The starting design was a nanobody set against ThiS, a bacterial thiamine biosynthesis protein. All structures and outcomes here are model predictions, and experiments might show something different.

Target sequence: MDFRFSRPYKTQVISIRLNGEWQKISETTHLAQLISELRVDIQKVAVAKNLEVVLRSELGNTRMQDGDEIEIFHAVGGG

Starting nanobody: EVQLVESGGGTVQPGGSLRLSCEVSGTTDNIFSSGWDRQAPGKQRELVATINYLGMTSYADSVKGRFAISRDKDKNTVYLEMNNLKPEDTAVYYCDVRYVNEEKARTEVSWGQGTQVTVSS

Computed backbone of the complex, before any changes:
């Protein structure tokens, strides 16, 4: 029985374009983790992936793919 | 692997200035952010200032207006300019970097050995 999915998969490093600049990340990094590693207060920013805003509640469950365009910008609003 | 070498600490009088440097070497292409912490004897480690690779900075309230963090991308060096130093700034200052370890495919933090800053008359 060939279980090609049972062979240990090695986690890869991917490249994203963050605020116009290329950055390598682990493929397992979620957006919330990225914001944390950038030392940015997650409550003060909004995040878009490929021009679509990602809800703050989804940042911890949103992975990225090689070549993704990510924008982090200051959230404006009452708050 | 990433290595950090801090320098620029010393003894100064109140009101004096120092510039700390943190030279980062090794595999440096994937740095997310850098920062400075400090720890005085008998006290908890305190975040002082951070800068990320996009140029966003933050500061502890106790140092705002007196300290400035900056980065020279070409030299892979992070600086902390400390002005109007007070006795309460006396501490060991530690530099850190957060980066992707390409071999392990995970984010890691590296710390320097610390550099002593002493503010006394």
């Amino acid at each position: 029985m060939d279980f090609r999915f049972s062979r240990p998969y090695k986690t890869q490093v991917i490249s994203i374009r963050l605020n116009g600049e290329w950055q390598k990340i682990s493929e397992t990094t979620h957006l919330a983790q990225l914001i944390s590693e950038l030392r940015v207060d997650i409550q003060k920013v909004a995040v878009a992936k490929n021009l679509e805003v990602v809800l703050r509640s989804e940042l911890g469950n949103t992975r990225m793919q090689d070549g993704d365009e990510i924008e982090i910008f200051h959230a404006v609003g009452g708050g | 692997e990433v290595q950090l070498v801090e320098s620029g600490g010393g003894t100064v009088q109140p009101g004096g200035s120092l510039r700390l440097s943190c030279e980062v070497s090794g595999t440096t292409d994937n740095i997310f952010s850098s920062g400075w912490d400090r720890q005085a004897p008998g006290k908890q480690r305190e975040l002082v200032a951070t800068i990320n690779y996009l140029g966003m900075t933050s500061y502890a309230d106790s140092v705002k207006g007196r300290f400035a963090i900056s980065r020279d991308k070409d030299k892979n060096t992070v600086y902390l300019e400390m002005n109007n130093l007070k006795p309460e700034d006396t501490a060991v200052y530690y530099c850190d970097v957060r980066y992707v370890n390409e071999e392990k495919a995970r984010t890691e933090v590296s710390w320097g050995q610390g550099t002593q800053v002493t503010v006394s008359s």

Numbering runs sequentially along each chain, with no antibody scheme. The nanobody's CDR1 and CDR2 lay against the target's helix around Leu34, Glu37 and Leu38 and its neighbouring strands. CDR3 supplied salt bridges, pairing Asp96, Arg98 and Glu102 with target Arg39, Glu37 and Lys24, respectively.

## Candidate 1

Asn52→Gly + Glu103→Tyr was far inferior to the start by the score, and left no reliable binding mode. In CDR2, Asn52 had rested against target Leu38 and hydrogen-bonded to its backbone, whereas CDR3's Glu103 only grazed target Lys10. Glycine's missing side chain is the likelier cause, though the pair cannot establish that.

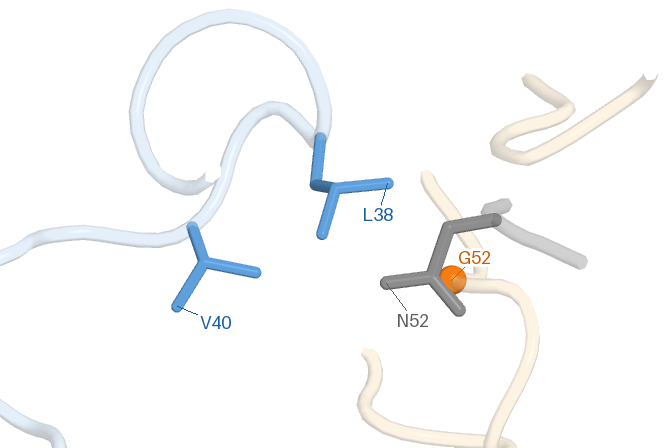
Asn52→Gly near target Leu38 and Val40, with the old side chain gray, the new orange and target residues blue. In every panel, a dashed line is a polar contact in that particular model; the text follows the consensus of the predictions, so the two can differ.

## Candidate 2

Phe32→Met + Arg98→Gln left the score about level, and the start remained the running best. Methionine lost the ring's contacts with target Ile25 and Leu34, and glutamine gave up the salt bridge to Glu37. Possible compensation came from removing a positive charge beside target Arg39, which also gained a hydrogen bond from binder Ser33.

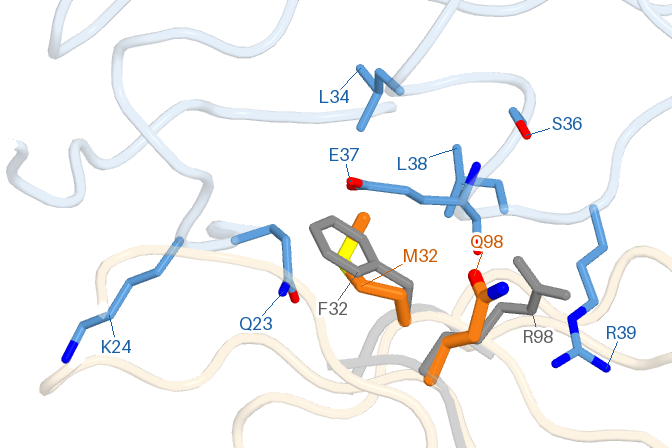
Phe32→Met + Arg98→Gln among target Gln23, Leu34, Glu37, Leu38 and Arg39.

## Candidate 3

Asn52→Arg was predicted to destabilize the complex severely. No dependable docking emerged, suggesting that a long, charged side chain cannot replace the compact amide against target Leu38's backbone.

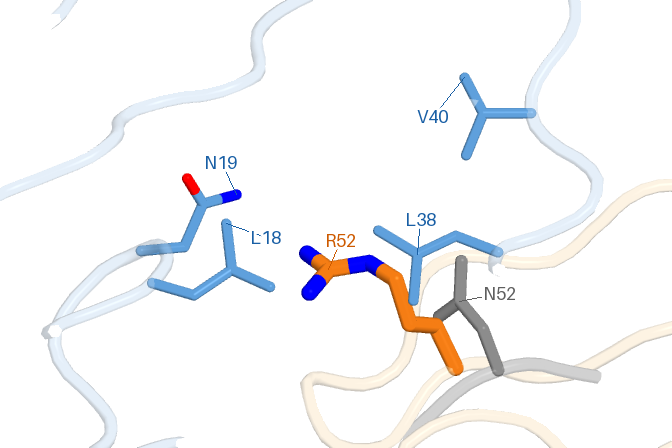
Asn52→Arg with target Leu18, Asn19, Leu38 and Val40.

## Candidate 4

With Val100→Trp + Arg106→Asn, the design was far inferior by the score and could not be placed with confidence. These CDR3 residues had merely brushed the target, Val100 at Val13, Lys24 and Ile25, and Arg106 at Ser26. Tryptophan may have been too bulky, but such light contacts explain little.

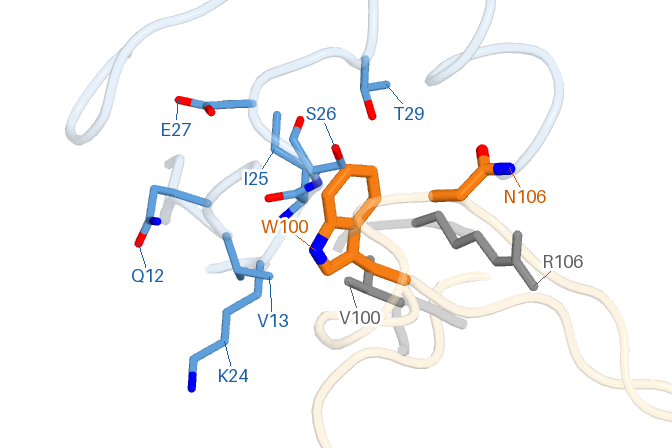
Val100→Trp + Arg106→Asn, overlaid on the earlier pose, near target Val13, Lys24, Ile25 and Ser26.

## Candidate 5

Asn52→Leu also strongly destabilized the predicted complex, leaving its arrangement uncertain. Leucine is close to asparagine in size, but its side chain cannot hydrogen-bond. That points to the polar contact with target Leu38's backbone as what mattered.

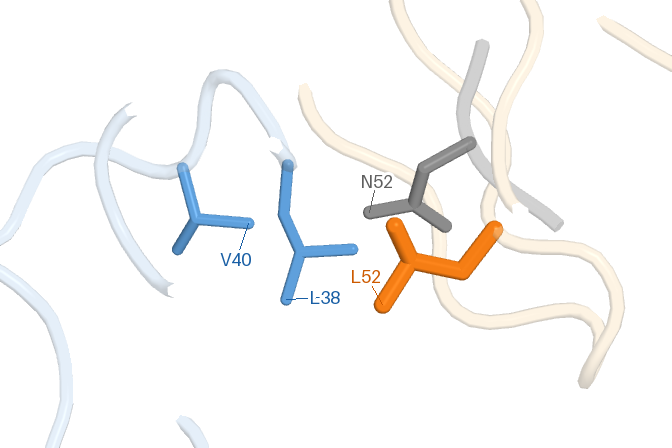
Asn52→Leu beside target Leu38 and Val40.

## Candidate 6

Asn30→Gln + Asp96→Tyr proved inferior by the score. CDR1's Gln30 still lay against target Lys24, but Tyr96 replaced the salt bridge to target Arg39 with a glancing contact. The lost charge pair probably outweighed a new contact between binder Met56 and target Val40.

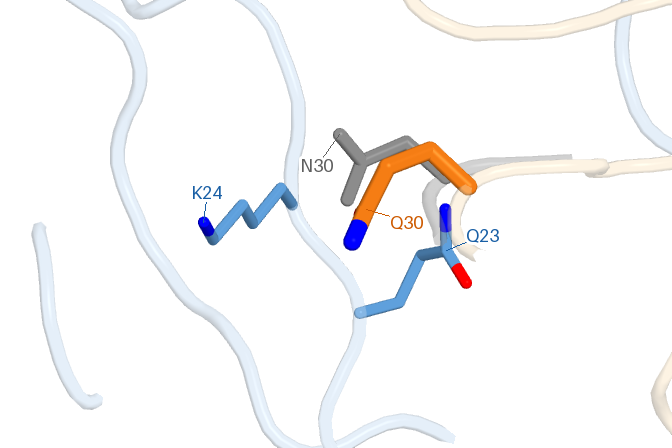
Asn30→Gln beside target Gln23 and Lys24.

## Candidate 7

Thr107→Lys was predicted to destabilize the complex greatly. A positive charge beside target Glu37 might seem attractive, and this CDR3 lysine did touch both Glu37 and Thr29. However, binder Arg98 lost its salt bridge to Glu37, so the longer side chain may have disrupted an existing pairing without replacing it.

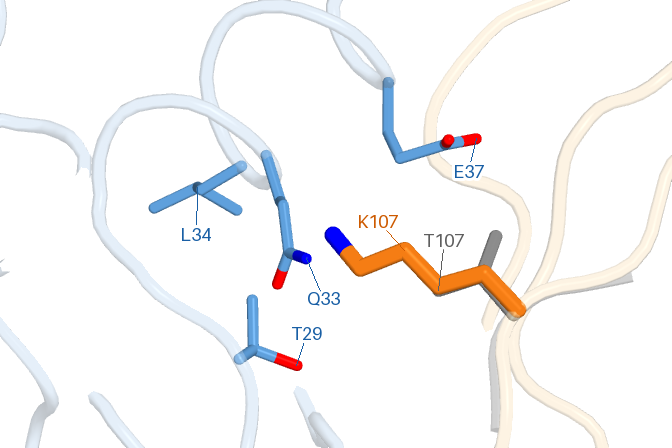
Thr107→Lys near target Thr29, Gln33, Leu34 and Glu37.

## Candidate 8

Arg98→Glu came out far inferior by the score, with no trustworthy placement. Although a glutamate could in principle pair with target Arg39, it would also repel Glu37, the arginine's former partner. Since neutral glutamine had been tolerated alongside Phe32→Met, repulsion is a better explanation than the lost bridge alone.

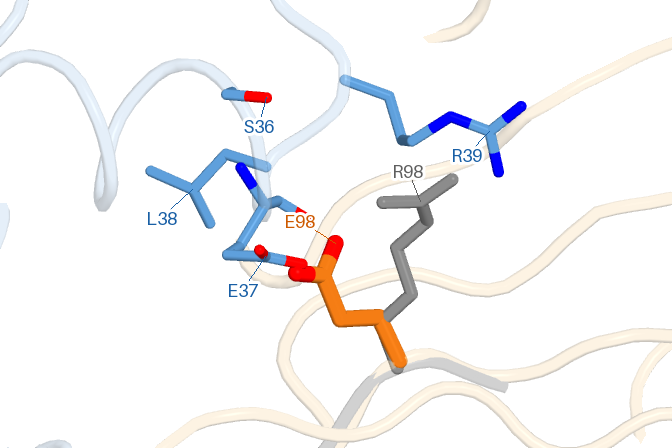
Arg98→Glu, overlaid on the earlier pose, near target Glu37, Leu38 and Arg39.

## Candidate 9

Ser34→Phe was predicted to stabilize the complex and became the running best. The CDR1 serine had made no persistent target contact, and the ring only skimmed target Arg39. Binder Asp29 gained a salt bridge to target Lys24, so the benefit may have come indirectly, through the positioning of the loop.

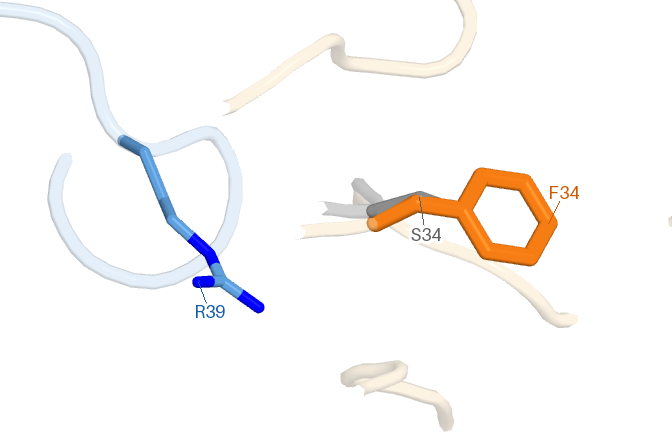
Ser34→Phe beside target Arg39.

## Candidate 10

Tyr53→Asn was roughly equal to the running best by the score and was not kept. The CDR2 tyrosine had covered target Leu18, Gln23 and Leu38. Asparagine instead met target His74 and hydrogen-bonded to its backbone in a different pose, so the tie says little about the original site.

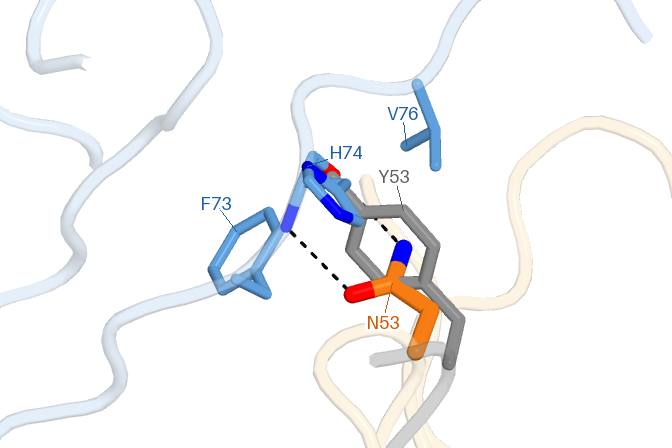
Tyr53→Asn, with the old binder overlaid on the new pose, near target Phe73, His74 and Val76.

## Candidate 11

Thr107→Ser was superior by the score and joined Phe34 in the running best. Both side chains lay against target Glu37, so the contacts do not explain the gain. Dropping a methyl group while keeping the hydroxyl may have eased a tight fit against the helix.

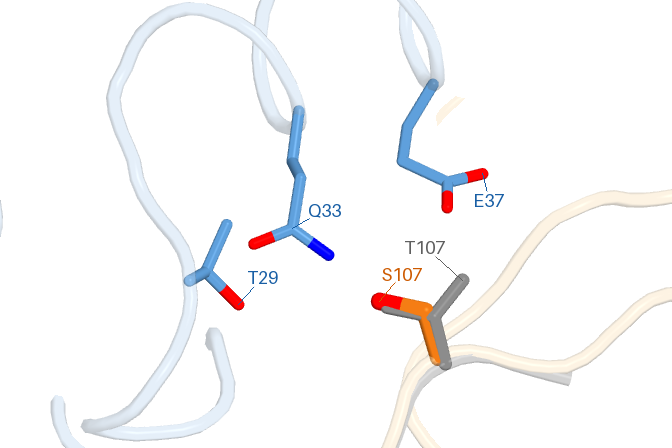
Thr107→Ser near target Thr29, Gln33 and Glu37.

## Candidate 12

Ser107→Asp sharply destabilized the predicted complex, and no convincing pose remained. The mutation put a carboxylate where serine had touched target Glu37, inviting repulsion. Taken with the lysine result, this suggests a position suited to something small and uncharged.

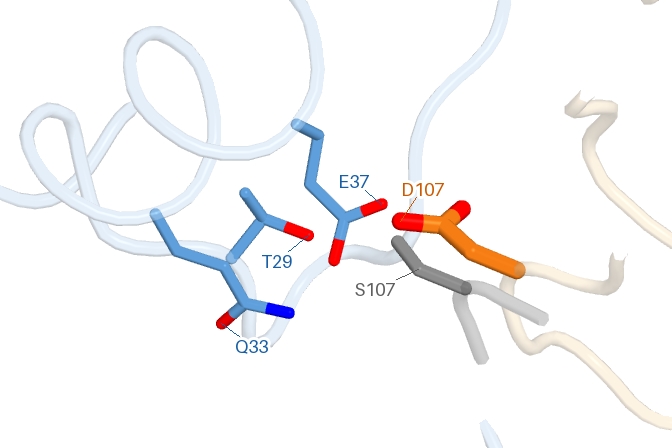
Ser107→Asp near target Thr29, Gln33 and Glu37.

## Candidate 13

Asp29→Asn + Asn52→Arg was far inferior to the running best by the score, without a well-defined complex. Asp29 had been only lightly touching target Gln23 and Lys24, while Asn52 had held Leu38's backbone. Arg52 alone had already caused a similar collapse, so Asn29 cannot be judged here.

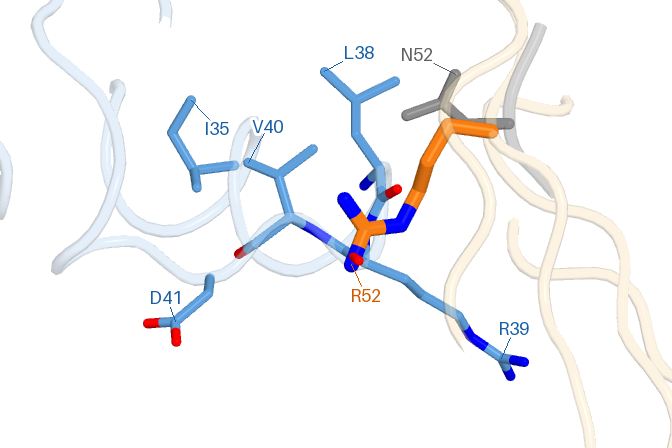
Asn52→Arg, overlaid on the earlier pose, near target Leu38, Arg39, Val40 and Asp41.

## Candidate 14

Phe34→Tyr + Tyr53→Ile was predicted to stabilize the complex, and both were carried forward with Ser107. Tyr34 and binder Ser33 gained backbone hydrogen bonds to target Arg39, and binder Met56 reached target Val40. The smaller Ile53 kept only the contact with target Leu38, while binder Phe32 lost Leu38 and binder Leu54 lost target Glu21. The nanobody may have settled toward the Arg39 loop, but neither mutation can take sole credit.

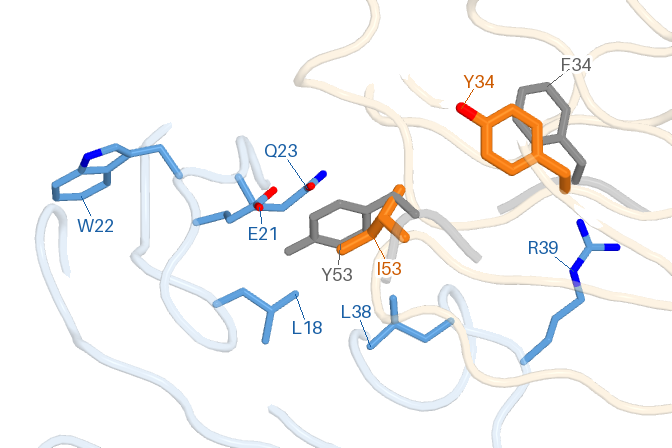
Phe34→Tyr + Tyr53→Ile with target Leu18, Glu21, Gln23, Leu38 and Arg39.

## Candidate 15

By the score, Asn101→Lys + Arg106→Lys was inferior to the running best. The original CDR3 residues had faint contacts with target Val13 and Ser26, respectively, and neither lysine engaged steadily. Binder Ser107 also left target Glu37 while binder Met56 reached target His74, hinting at an unfavorable shift in seating.

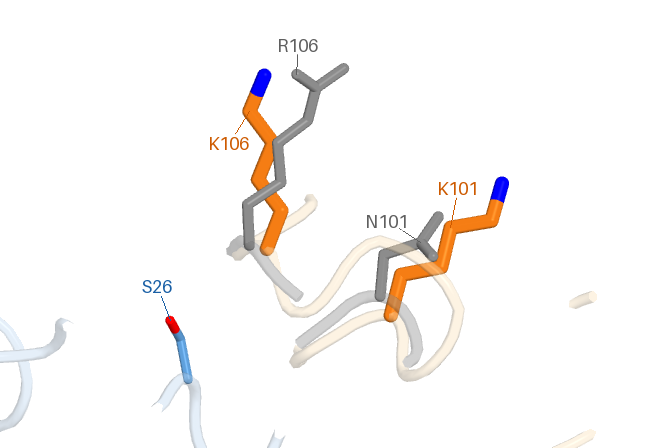
Asn101→Lys + Arg106→Lys with target Ser26.

## Candidate 16

Ile53→Tyr + Ala105→Asp was predicted to destabilize the complex substantially. Yet tyrosine regained target Leu18 and Gln23, and CDR3's Asp105 hydrogen-bonded to target Thr11, Ser26 and the Gln12 backbone, where alanine had made close contacts and a backbone bond to Ser26. Elsewhere, binder Asp29 lost its bridge to target Lys24, and binder Met56 and Val100 left target Val40 and Ile25. Those losses, or the cost of stripping water from aspartate, may have outweighed the new bonds.

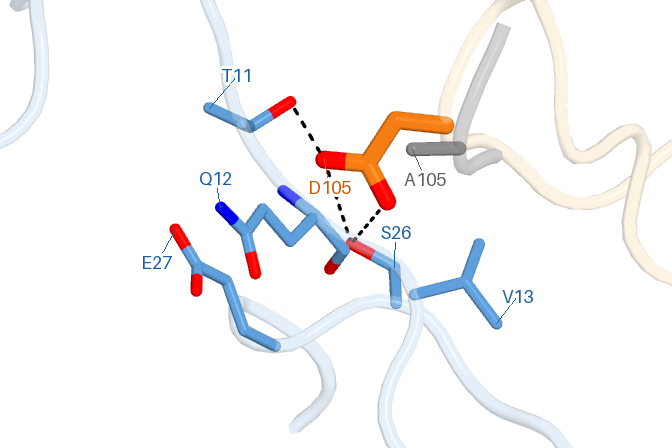
Ala105→Asp near target Thr11, Gln12, Val13 and Ser26.

## Candidate 17

Ser33→Asp + Asn52→Asp was far inferior by the score and yielded no credible docking. Ser33 had hydrogen-bonded to target Arg39 and the Glu37 backbone, and Asn52 to the Leu38 backbone. Aspartate side chains normally cannot donate hydrogen bonds and would be repelled by backbone carbonyls, so either mutation could have been responsible.

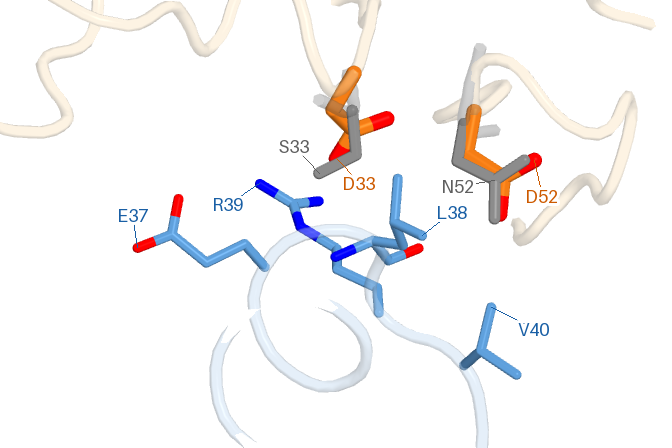
Ser33→Asp + Asn52→Asp beside target Glu37, Leu38, Arg39 and Val40.

## The resulting design

The overall best was candidate 14, carrying Ser34→Tyr + Tyr53→Ile + Thr107→Ser relative to the start. It was far superior to the start by the score, with a confidently predicted interface.

Final nanobody: EVQLVESGGGTVQPGGSLRLSCEVSGTTDNIFSYGWDRQAPGKQRELVATINILGMTSYADSVKGRFAISRDKDKNTVYLEMNNLKPEDTAVYYCDVRYVNEEKARSEVSWGQGTQVTVSS

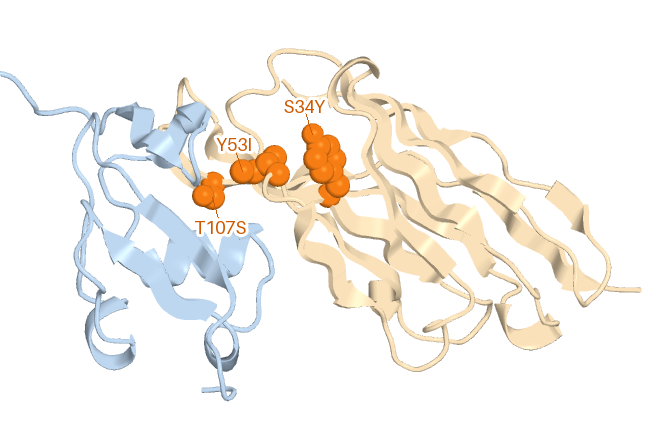
The final complex, with the target pale blue, the binder pale orange and side chains differing from the start as orange spheres.

The predictions favored a binder that holds the target's Glu37–Arg39 stretch through hydrogen bonds, many involving backbone. Binder Asn52 was the clearest requirement, since every candidate replacing it lost its pose, and Ser33 supplied neighbouring bonds. Around this centre, the models preferred an aromatic residue at binder position 34, a small neutral one at 107, and isoleucine at 53 in combination with Tyr34. Binder Phe32 and Leu54 covered hydrophobic target surface, although methionine at 32 was tolerated together with Gln98.

Charge pairs completed the modelled interface: binder Asp96 with target Arg39, Arg98 with Glu37, Asp29 and Glu102 with Lys24, and framework Lys73 with Glu21. The predictions argued against acids facing target Glu37, lysine at binder position 107 and, less firmly, losing the acid at 96. They favored keeping the polar contacts at the end of the target's helix intact over adding bulk or charge along CDR3.